Designing a minibinder against a Xanthomonadaceae RNA methyltransferase

The target is an RNA methyltransferase from Xanthomonadaceae, or possibly one domain of it.

Target sequence: MSVSQRIRFVLVGTQHPGNIGAAARAMKTMGVSRLVLVAPERALDEDAYRRSAGAEDVLSQAPIFATLGEAVADCTLVIGCTARARRVALEELLPDEGAQRALAKAGEPAEVAFVFGRERTGLTNDELQLCHAADHNASDAESSSHTLAAAVQEVAYEVR

Starting design, a helical minibinder of 63 residues: MSLEKLARDFAEFLEENVKSKSELKIRERMLKKELRRVRKYPEEEREKAFREFIETQIDFIAN

Predicted starting complex, target first:
């Protein structure tokens, strides 16, 4: 099993199914496929599959959990990718630092998660408490529906 | 064509086509990192690798 197969990309509370599709496409473009969903606000639909554009297998294979704790229960490293991490005393990483730590951990027989929150509001404080570190690449609170997929793509680029 | 000209042309494309400031910052960071990465490749592979990265980004942005 390749090192990248021990690294998962977790989307928490995603509001728009199309953004899940775009994230799946961003992941597959970069050669990663382990997508995990936590409590998406709406079920995956035709818009999600249409926006996945060649990454439909990533969507169809993605497990869905009710809580973040369940989704990362077997992970020894959980990296929260959000600007909101500043309110919790977490180690902050640049994207290349987070990718380096994830690749080192995944080379050990261990599971690693990169966790992304809701499009405009990110991760809650309770969700951040499940994270061991934070990715400090969220620059502005101004985010659009397209920013989630780009953020996912950047992390995927760094780990591939 | 030089890697620097390719990078400048693509940076201009990003400024013209990416409306979100946050997305633009993310993609500009990836561009800079990819330029540094391909410079470590054998010279004969650099332009092809960089063009493939750029084409992938354009396809994602346009669709």
């Amino acid at each position: 099993m390749s090192v990248s197969q021990r690294i998962r990309f977790v989307l928490v509370g995603t509001q728009h199914p199309g953004n899940i599709g775009a994230a799946a496409r961003a992941m597959k473009t970069m050669g990663v496929s382990r997508l995990v969903l936590v409590a998406p606000e709406r079920a995956l639909d035709e818009d999600a599959y249409r926006r996945s554009a060649g990454a439909e297998d990533v969507l169809s294979q993605a497990p869905i959990f009710a809580t973040l704790g369940e989704a990362v229960a077997d992970c020894t490293l959980v990296i929260g990718c959000t600007a909101r991490a500043r309110r919790v005393a977490l180690e902050e990483l640049l994207p290349d630092e987070g990718a380096q730590r994830a690749l080192a951990k995944a080379g050990e027989p261990a599971e690693v998660a990169f966790v992304f929150g809701r499009e405009r509001t990110g991760l809650t404080n309770d969700e951040l408490q499940l994270c061991h570190a934070a990715d400090h690449n969220a620059s502005d609170a101004e985010s659009s529906s397209h920013t989630l997929a780009a953020a996912v793509q950047e992390v995927a680029y760094e780990v591939r | 064509m030089s890697l620097e000209k390719l990078a400048r042309d693509f940076a201009e494309f990003l400024e013209e086509n990416v409306k979100s400031k946050s997305e633009l910052k993310i993609r500009e960071r990836m561009l800079k990192k990819e330029l540094r990465r391909v410079r470590k490749y054998p010279e004969e592979e650099r332009e092809k690798a960089f063009r493939e990265f750029i084409e992938t980004q354009i396809d994602f942005i346009a669709n």

The site is mostly helical. It includes the target's acidic D96, D140, E154 and E158, small A150 and A151, polar Q153 and aromatic Y157, plus a patch around its R25 and A26. Nothing here is measured: all structures and outcomes come from a structure prediction model. Mutations always refer to the binder, and each variant is built on and compared with the current lead, initially the starting design.

1. R27->F + E55->Q + Q57->L is predicted to bind far worse. In the lead, R27 on helix 2 hydrogen-bonds to target Q153, which phenylalanine cannot do. On helix 3, E55 has no steady contact and Q57 only grazes the target. The model cannot place the variant reliably, and no single mutation can be blamed.

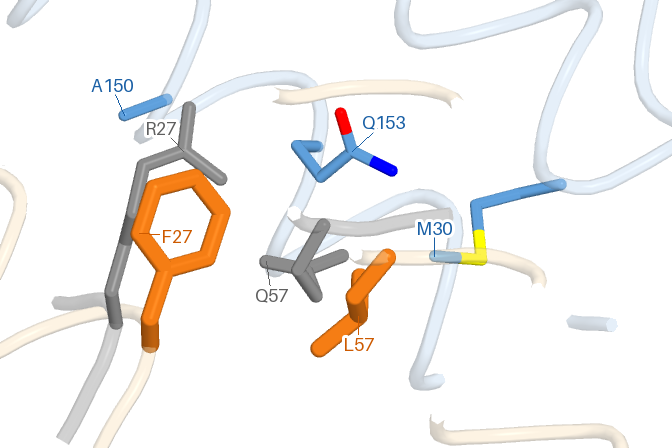
R27->F and Q57->L near target M30, A150 and Q153, with old side chains gray, new ones orange and target residues blue. These views use one predicted model apiece and draw its polar contacts as dashes; the description keeps to bonds found in a majority of the models.

2. K33->R + K40->Q is predicted to bind better and becomes the current lead. On helix 2, R33 keeps the lysine's salt bridge to target E158 and now rests against Y157, while position 40 stays clear of the target. Binder M30 gains contact with target Q153, and binder R29 loses packing against N137. Arginine's flat, charged end plausibly suits an acid beside an aromatic ring, though neither mutation is tested alone.

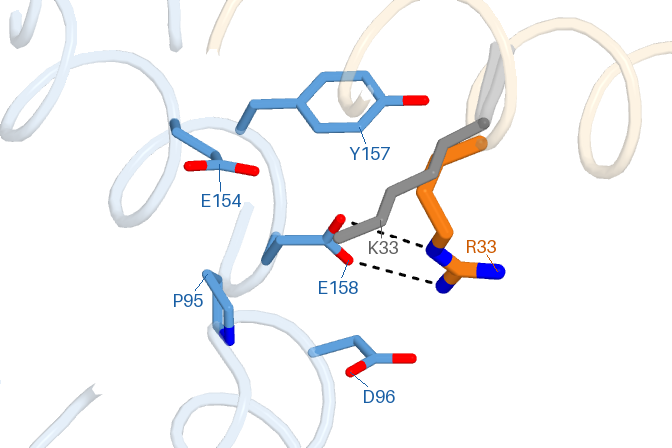
K33->R among target P95, D96, E154, Y157 and E158.

3. E16->K leaves predicted binding about the same, so the lead stays. This helix 1 position makes no steady target contact with either charge. A hydrogen bond appears between binder S22 and target S139, without evident benefit.

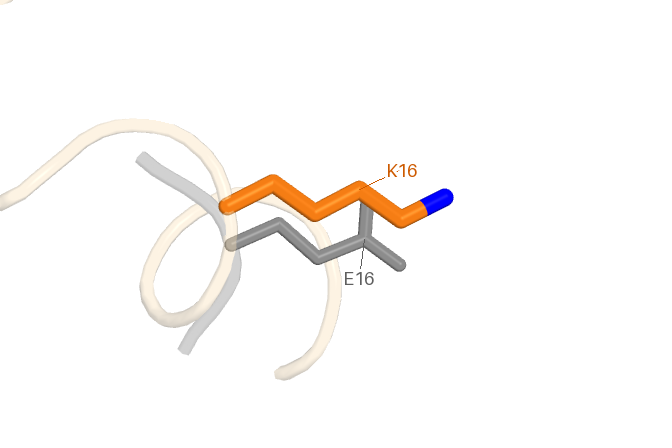
E16->K, with no target residue close enough to draw.

4. With R29->T + F60->L, the design is far less likely to bind, by the model. The lead's R29 forms a salt bridge with target E154 and a hydrogen bond to the N137 backbone, while F60 on helix 3 lies against target R25 and A26. Threonine lacks the charge and reach, and leucine the ring. Either loss may matter, but the variant's placement is too uncertain to tell.

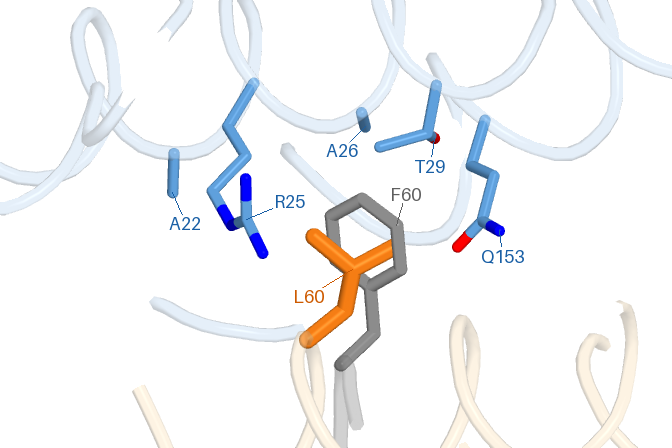
F60->L beside target A22, R25, A26, T29 and Q153.

5. M30->Y alone is predicted to bind far worse. The binder's methionine, midway along helix 2, nestles against target Q153, E154 and Y157. With tyrosine, no dependable binding arrangement emerges, suggesting that this space accepts a slender, flexible chain more readily than a rigid ring.

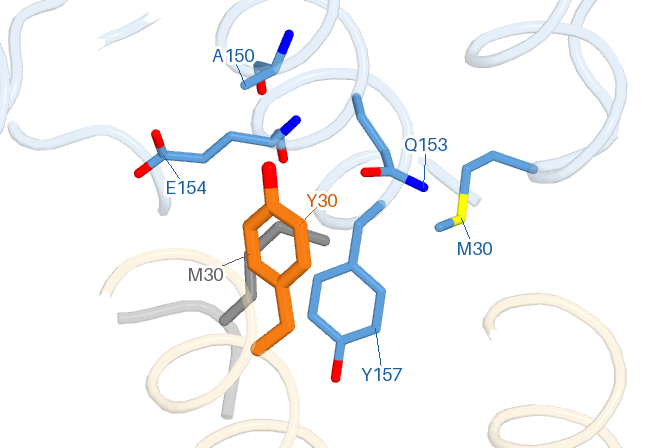
M30->Y amid target M30, A150, Q153, E154 and Y157.

6. The model rates R33->L + R37->F + F60->W far less likely to bind. In the lead, both arginines touch target Y157 and pair with E158, although R37 also sits near the like-charged R160. The mutations remove those salt bridges and enlarge the ring facing target R25 and A26. Lost charge or crowding could be responsible; the model offers no trustworthy complex.

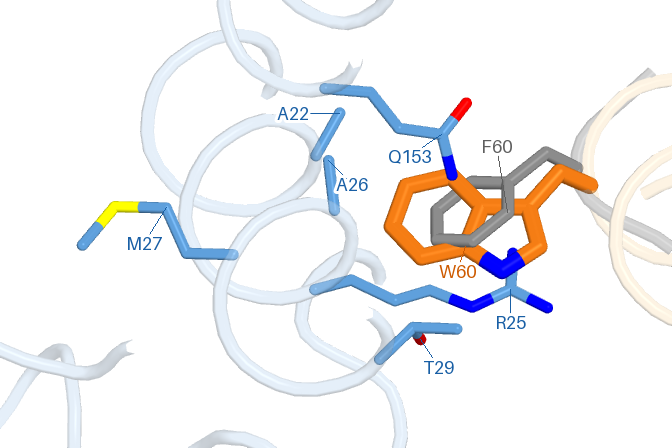
F60->W, with the variant laid onto the earlier design's pose, near target A22, R25, A26, M27, T29 and Q153.

7. E23->Y + I26->M + R27->V is predicted to bind far worse. Along helix 2 of the lead, E23 touches target H146 and A150, I26 covers A150, A151 and E154, and R27 bonds to Q153. Small alanines leave a shallow surface that a branched isoleucine may fit well. With all these neighbors changed and the docking unresolved, the cause remains open.

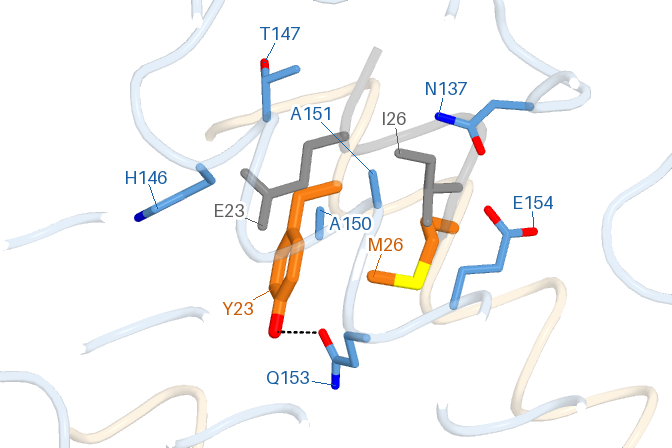
I26->M and E23->Y beside target N137, H146, T147, A150, A151, Q153 and E154.

8. S22->A makes no appreciable difference to predicted binding and is not kept. Early in helix 2, the serine only brushes target D140, E142 and T147, whereas alanine settles against D140. The hydroxyl appears dispensable.

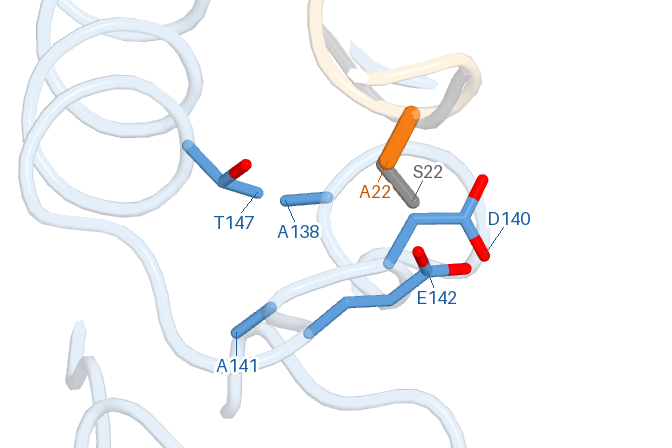
S22->A near target A138, D140, A141, E142 and T147.

9. For E23->F + R33->L + I61->V, the prediction is far worse binding. Phenylalanine brings bulk to the position facing target H146 and A150, and leucine again gives up the salt bridge to E158. I61 has no steady contact to lose, so the other mutations are likelier causes, though the variant's position on the target is uncertain.

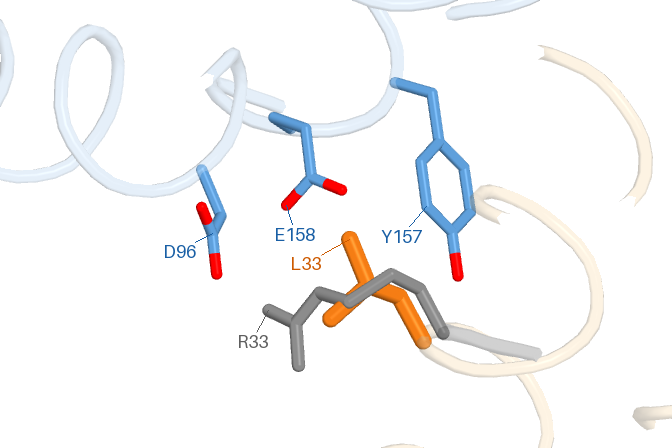
R33->L, with the variant laid onto the earlier design's pose, near target D96, Y157 and E158.

10. S22->A + L24->I + K25->R is more likely to bind, by the model, and becomes the current lead. Where binder K25 merely skims target S139, arginine forms a salt bridge with D140. A22 also touches D140, and position 24 remains out of contact. Since S22->A alone is neutral, the salt bridge is a plausible source of the gain, but it is not isolated.

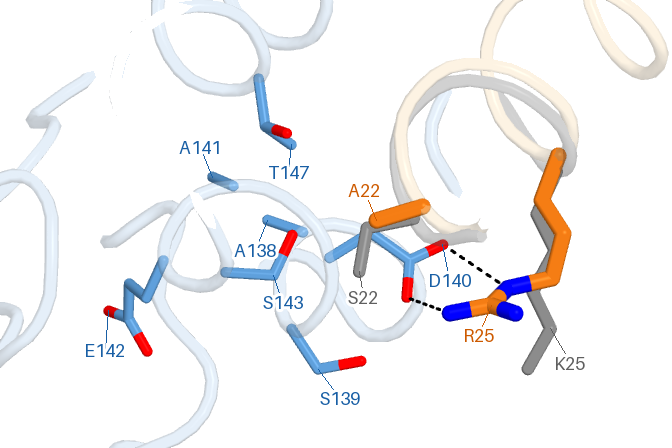
S22->A and K25->R beside target A138, S139, D140, A141, E142, S143 and T147.

11. Predicted binding is essentially unchanged by T56->L, and the lead stands. On helix 3, leucine turns a glancing touch with target T29 into closer packing. An added contact need not improve a design.

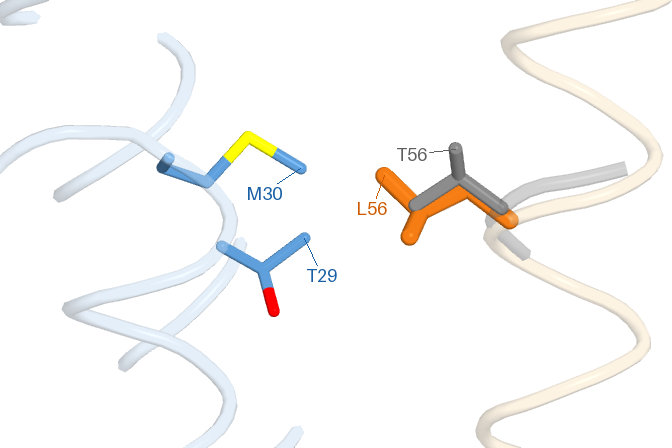
T56->L next to target T29 and M30.

12. S20->D + R27->F + R33->K is predicted to bind far worse. Loop residue 20 shifts its hydrogen bond from target T147 to S144. F27 leans on A150 but loses the bond to Q153. K33 retains E158 and Y157, yet gives up the salt bridge that R33 makes with D96 in this lead. The lost polar contacts may outweigh the new packing, though their separate effects are unknown.

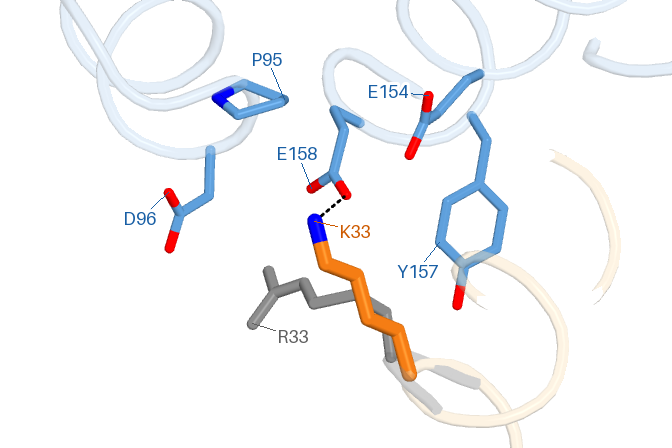
R33->K among target P95, D96, E154, Y157 and E158.

13. By the model, Q57->L is more likely to bind, and it becomes the current lead. Both side chains only graze target M30 and Q153. Elsewhere, binder R27 gains packing against target A150, while R37 loses packing against Y157 and D59 loses a backbone hydrogen bond to target R25. These contacts do not clearly explain the gain. Still, a mutation from variant 1 can help when made alone on a later lead.

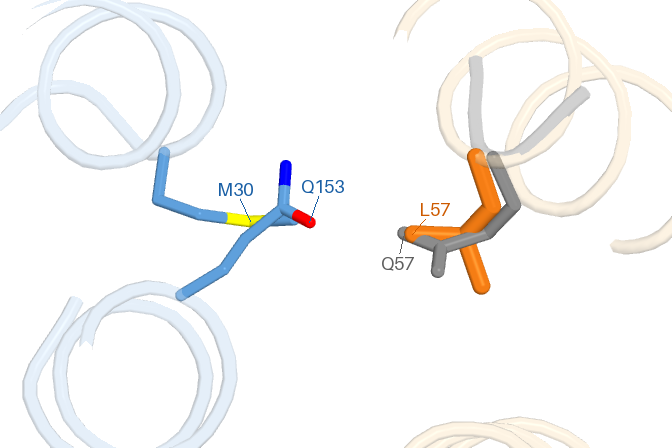
Q57->L near target M30 and Q153.

14. E23->F + R33->E is predicted to bind far worse, with no reliable placement. A ring again replaces the glutamate beside target A150. The lead's R33 touches target D96 and Y157 and pairs with E158, so an acid there would probably be repelled. Either mutation could contribute.

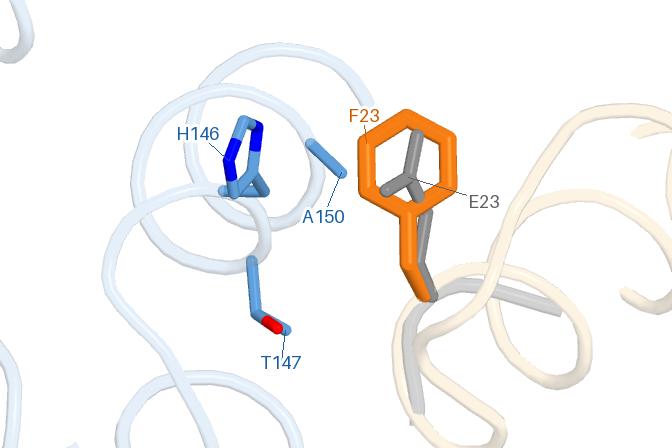
E23->F, with the variant laid onto the earlier design's pose, near target H146, T147 and A150.

15. T56->L, now alongside L57, is predicted to bind about as well as the lead and is set aside. Leucine only lightly touches target T29, M30 and Q153. Binder R33 and R37 gain packing against target E158 and Y157, respectively, to no clear advantage.

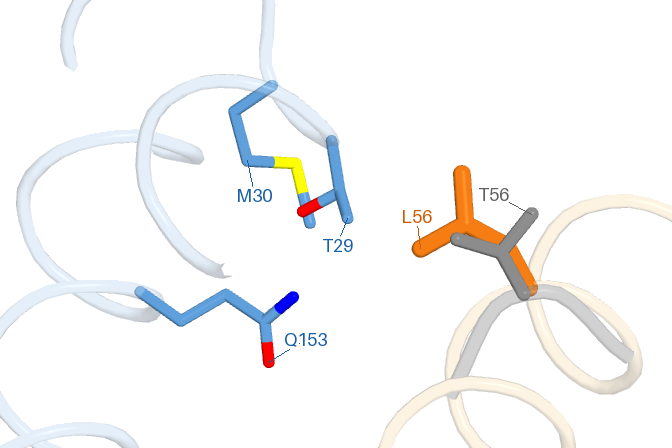
T56->L near target T29, M30 and Q153.

16. K5->E + A62->L has little effect on predicted binding, so the lead is retained. Neither position, on helices 1 and 3, contacts the target steadily before or after, which probably explains the tolerance.

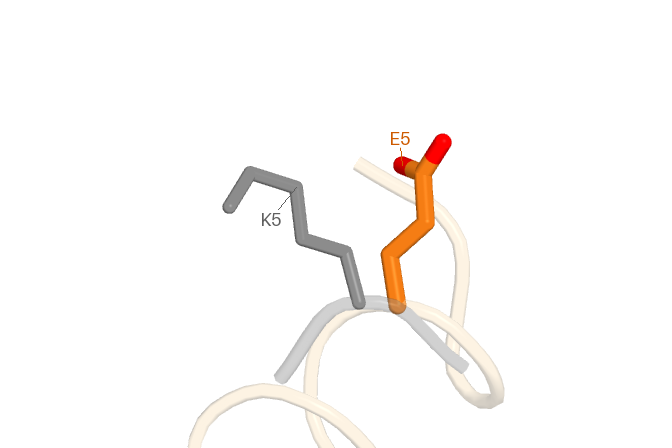
K5->E, with no target residue close enough to draw.

The best design overall is variant 13, carrying S22->A + L24->I + K25->R + K33->R + K40->Q + Q57->L. It is predicted to bind far better than the start, and the model is confident in its interface.

Final sequence: MSLEKLARDFAEFLEENVKSKAEIRIRERMLKRELRRVRQYPEEEREKAFREFIETLIDFIAN

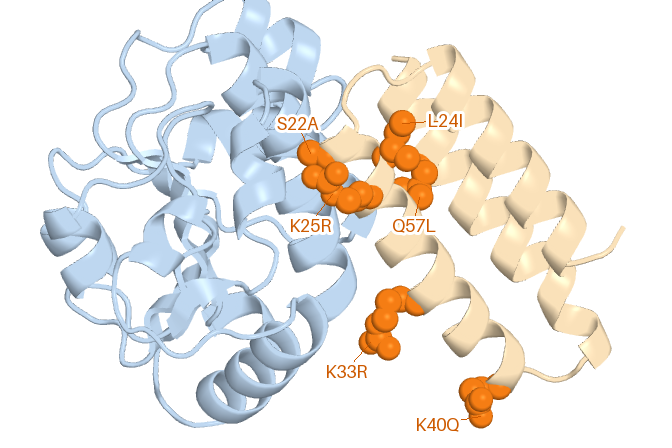
The final complex, with the target pale blue, the binder pale orange and side chains that differ from the start as orange spheres.

For this target, the predictions favor a binder helix with a hydrophobic middle flanked by arginines. Binder I26 covers target A150 and A151, and flexible M30 fits against Q153, E154 and Y157. Among the binder's arginines, R25 pairs with target D140, R29 with D140 and E154, and R33 with E158 beside Y157, while R27 hydrogen-bonds to Q153. Binder E34 hydrogen-bonds to target Y157. From helix 3, aromatic F53 meets Y157 and F60 meets target R25 and A26, with leucine preferred over glutamine at 57.

The clearest thing to avoid is tyrosine at binder position 30. The predictions also disfavor rings at 23, replacing the arginines at 27, 29, 33 or 37, and changing I26 or F60, although that evidence comes only from combined mutations. Changes tried at binder positions 5, 16, 56 and 62 make little predicted difference.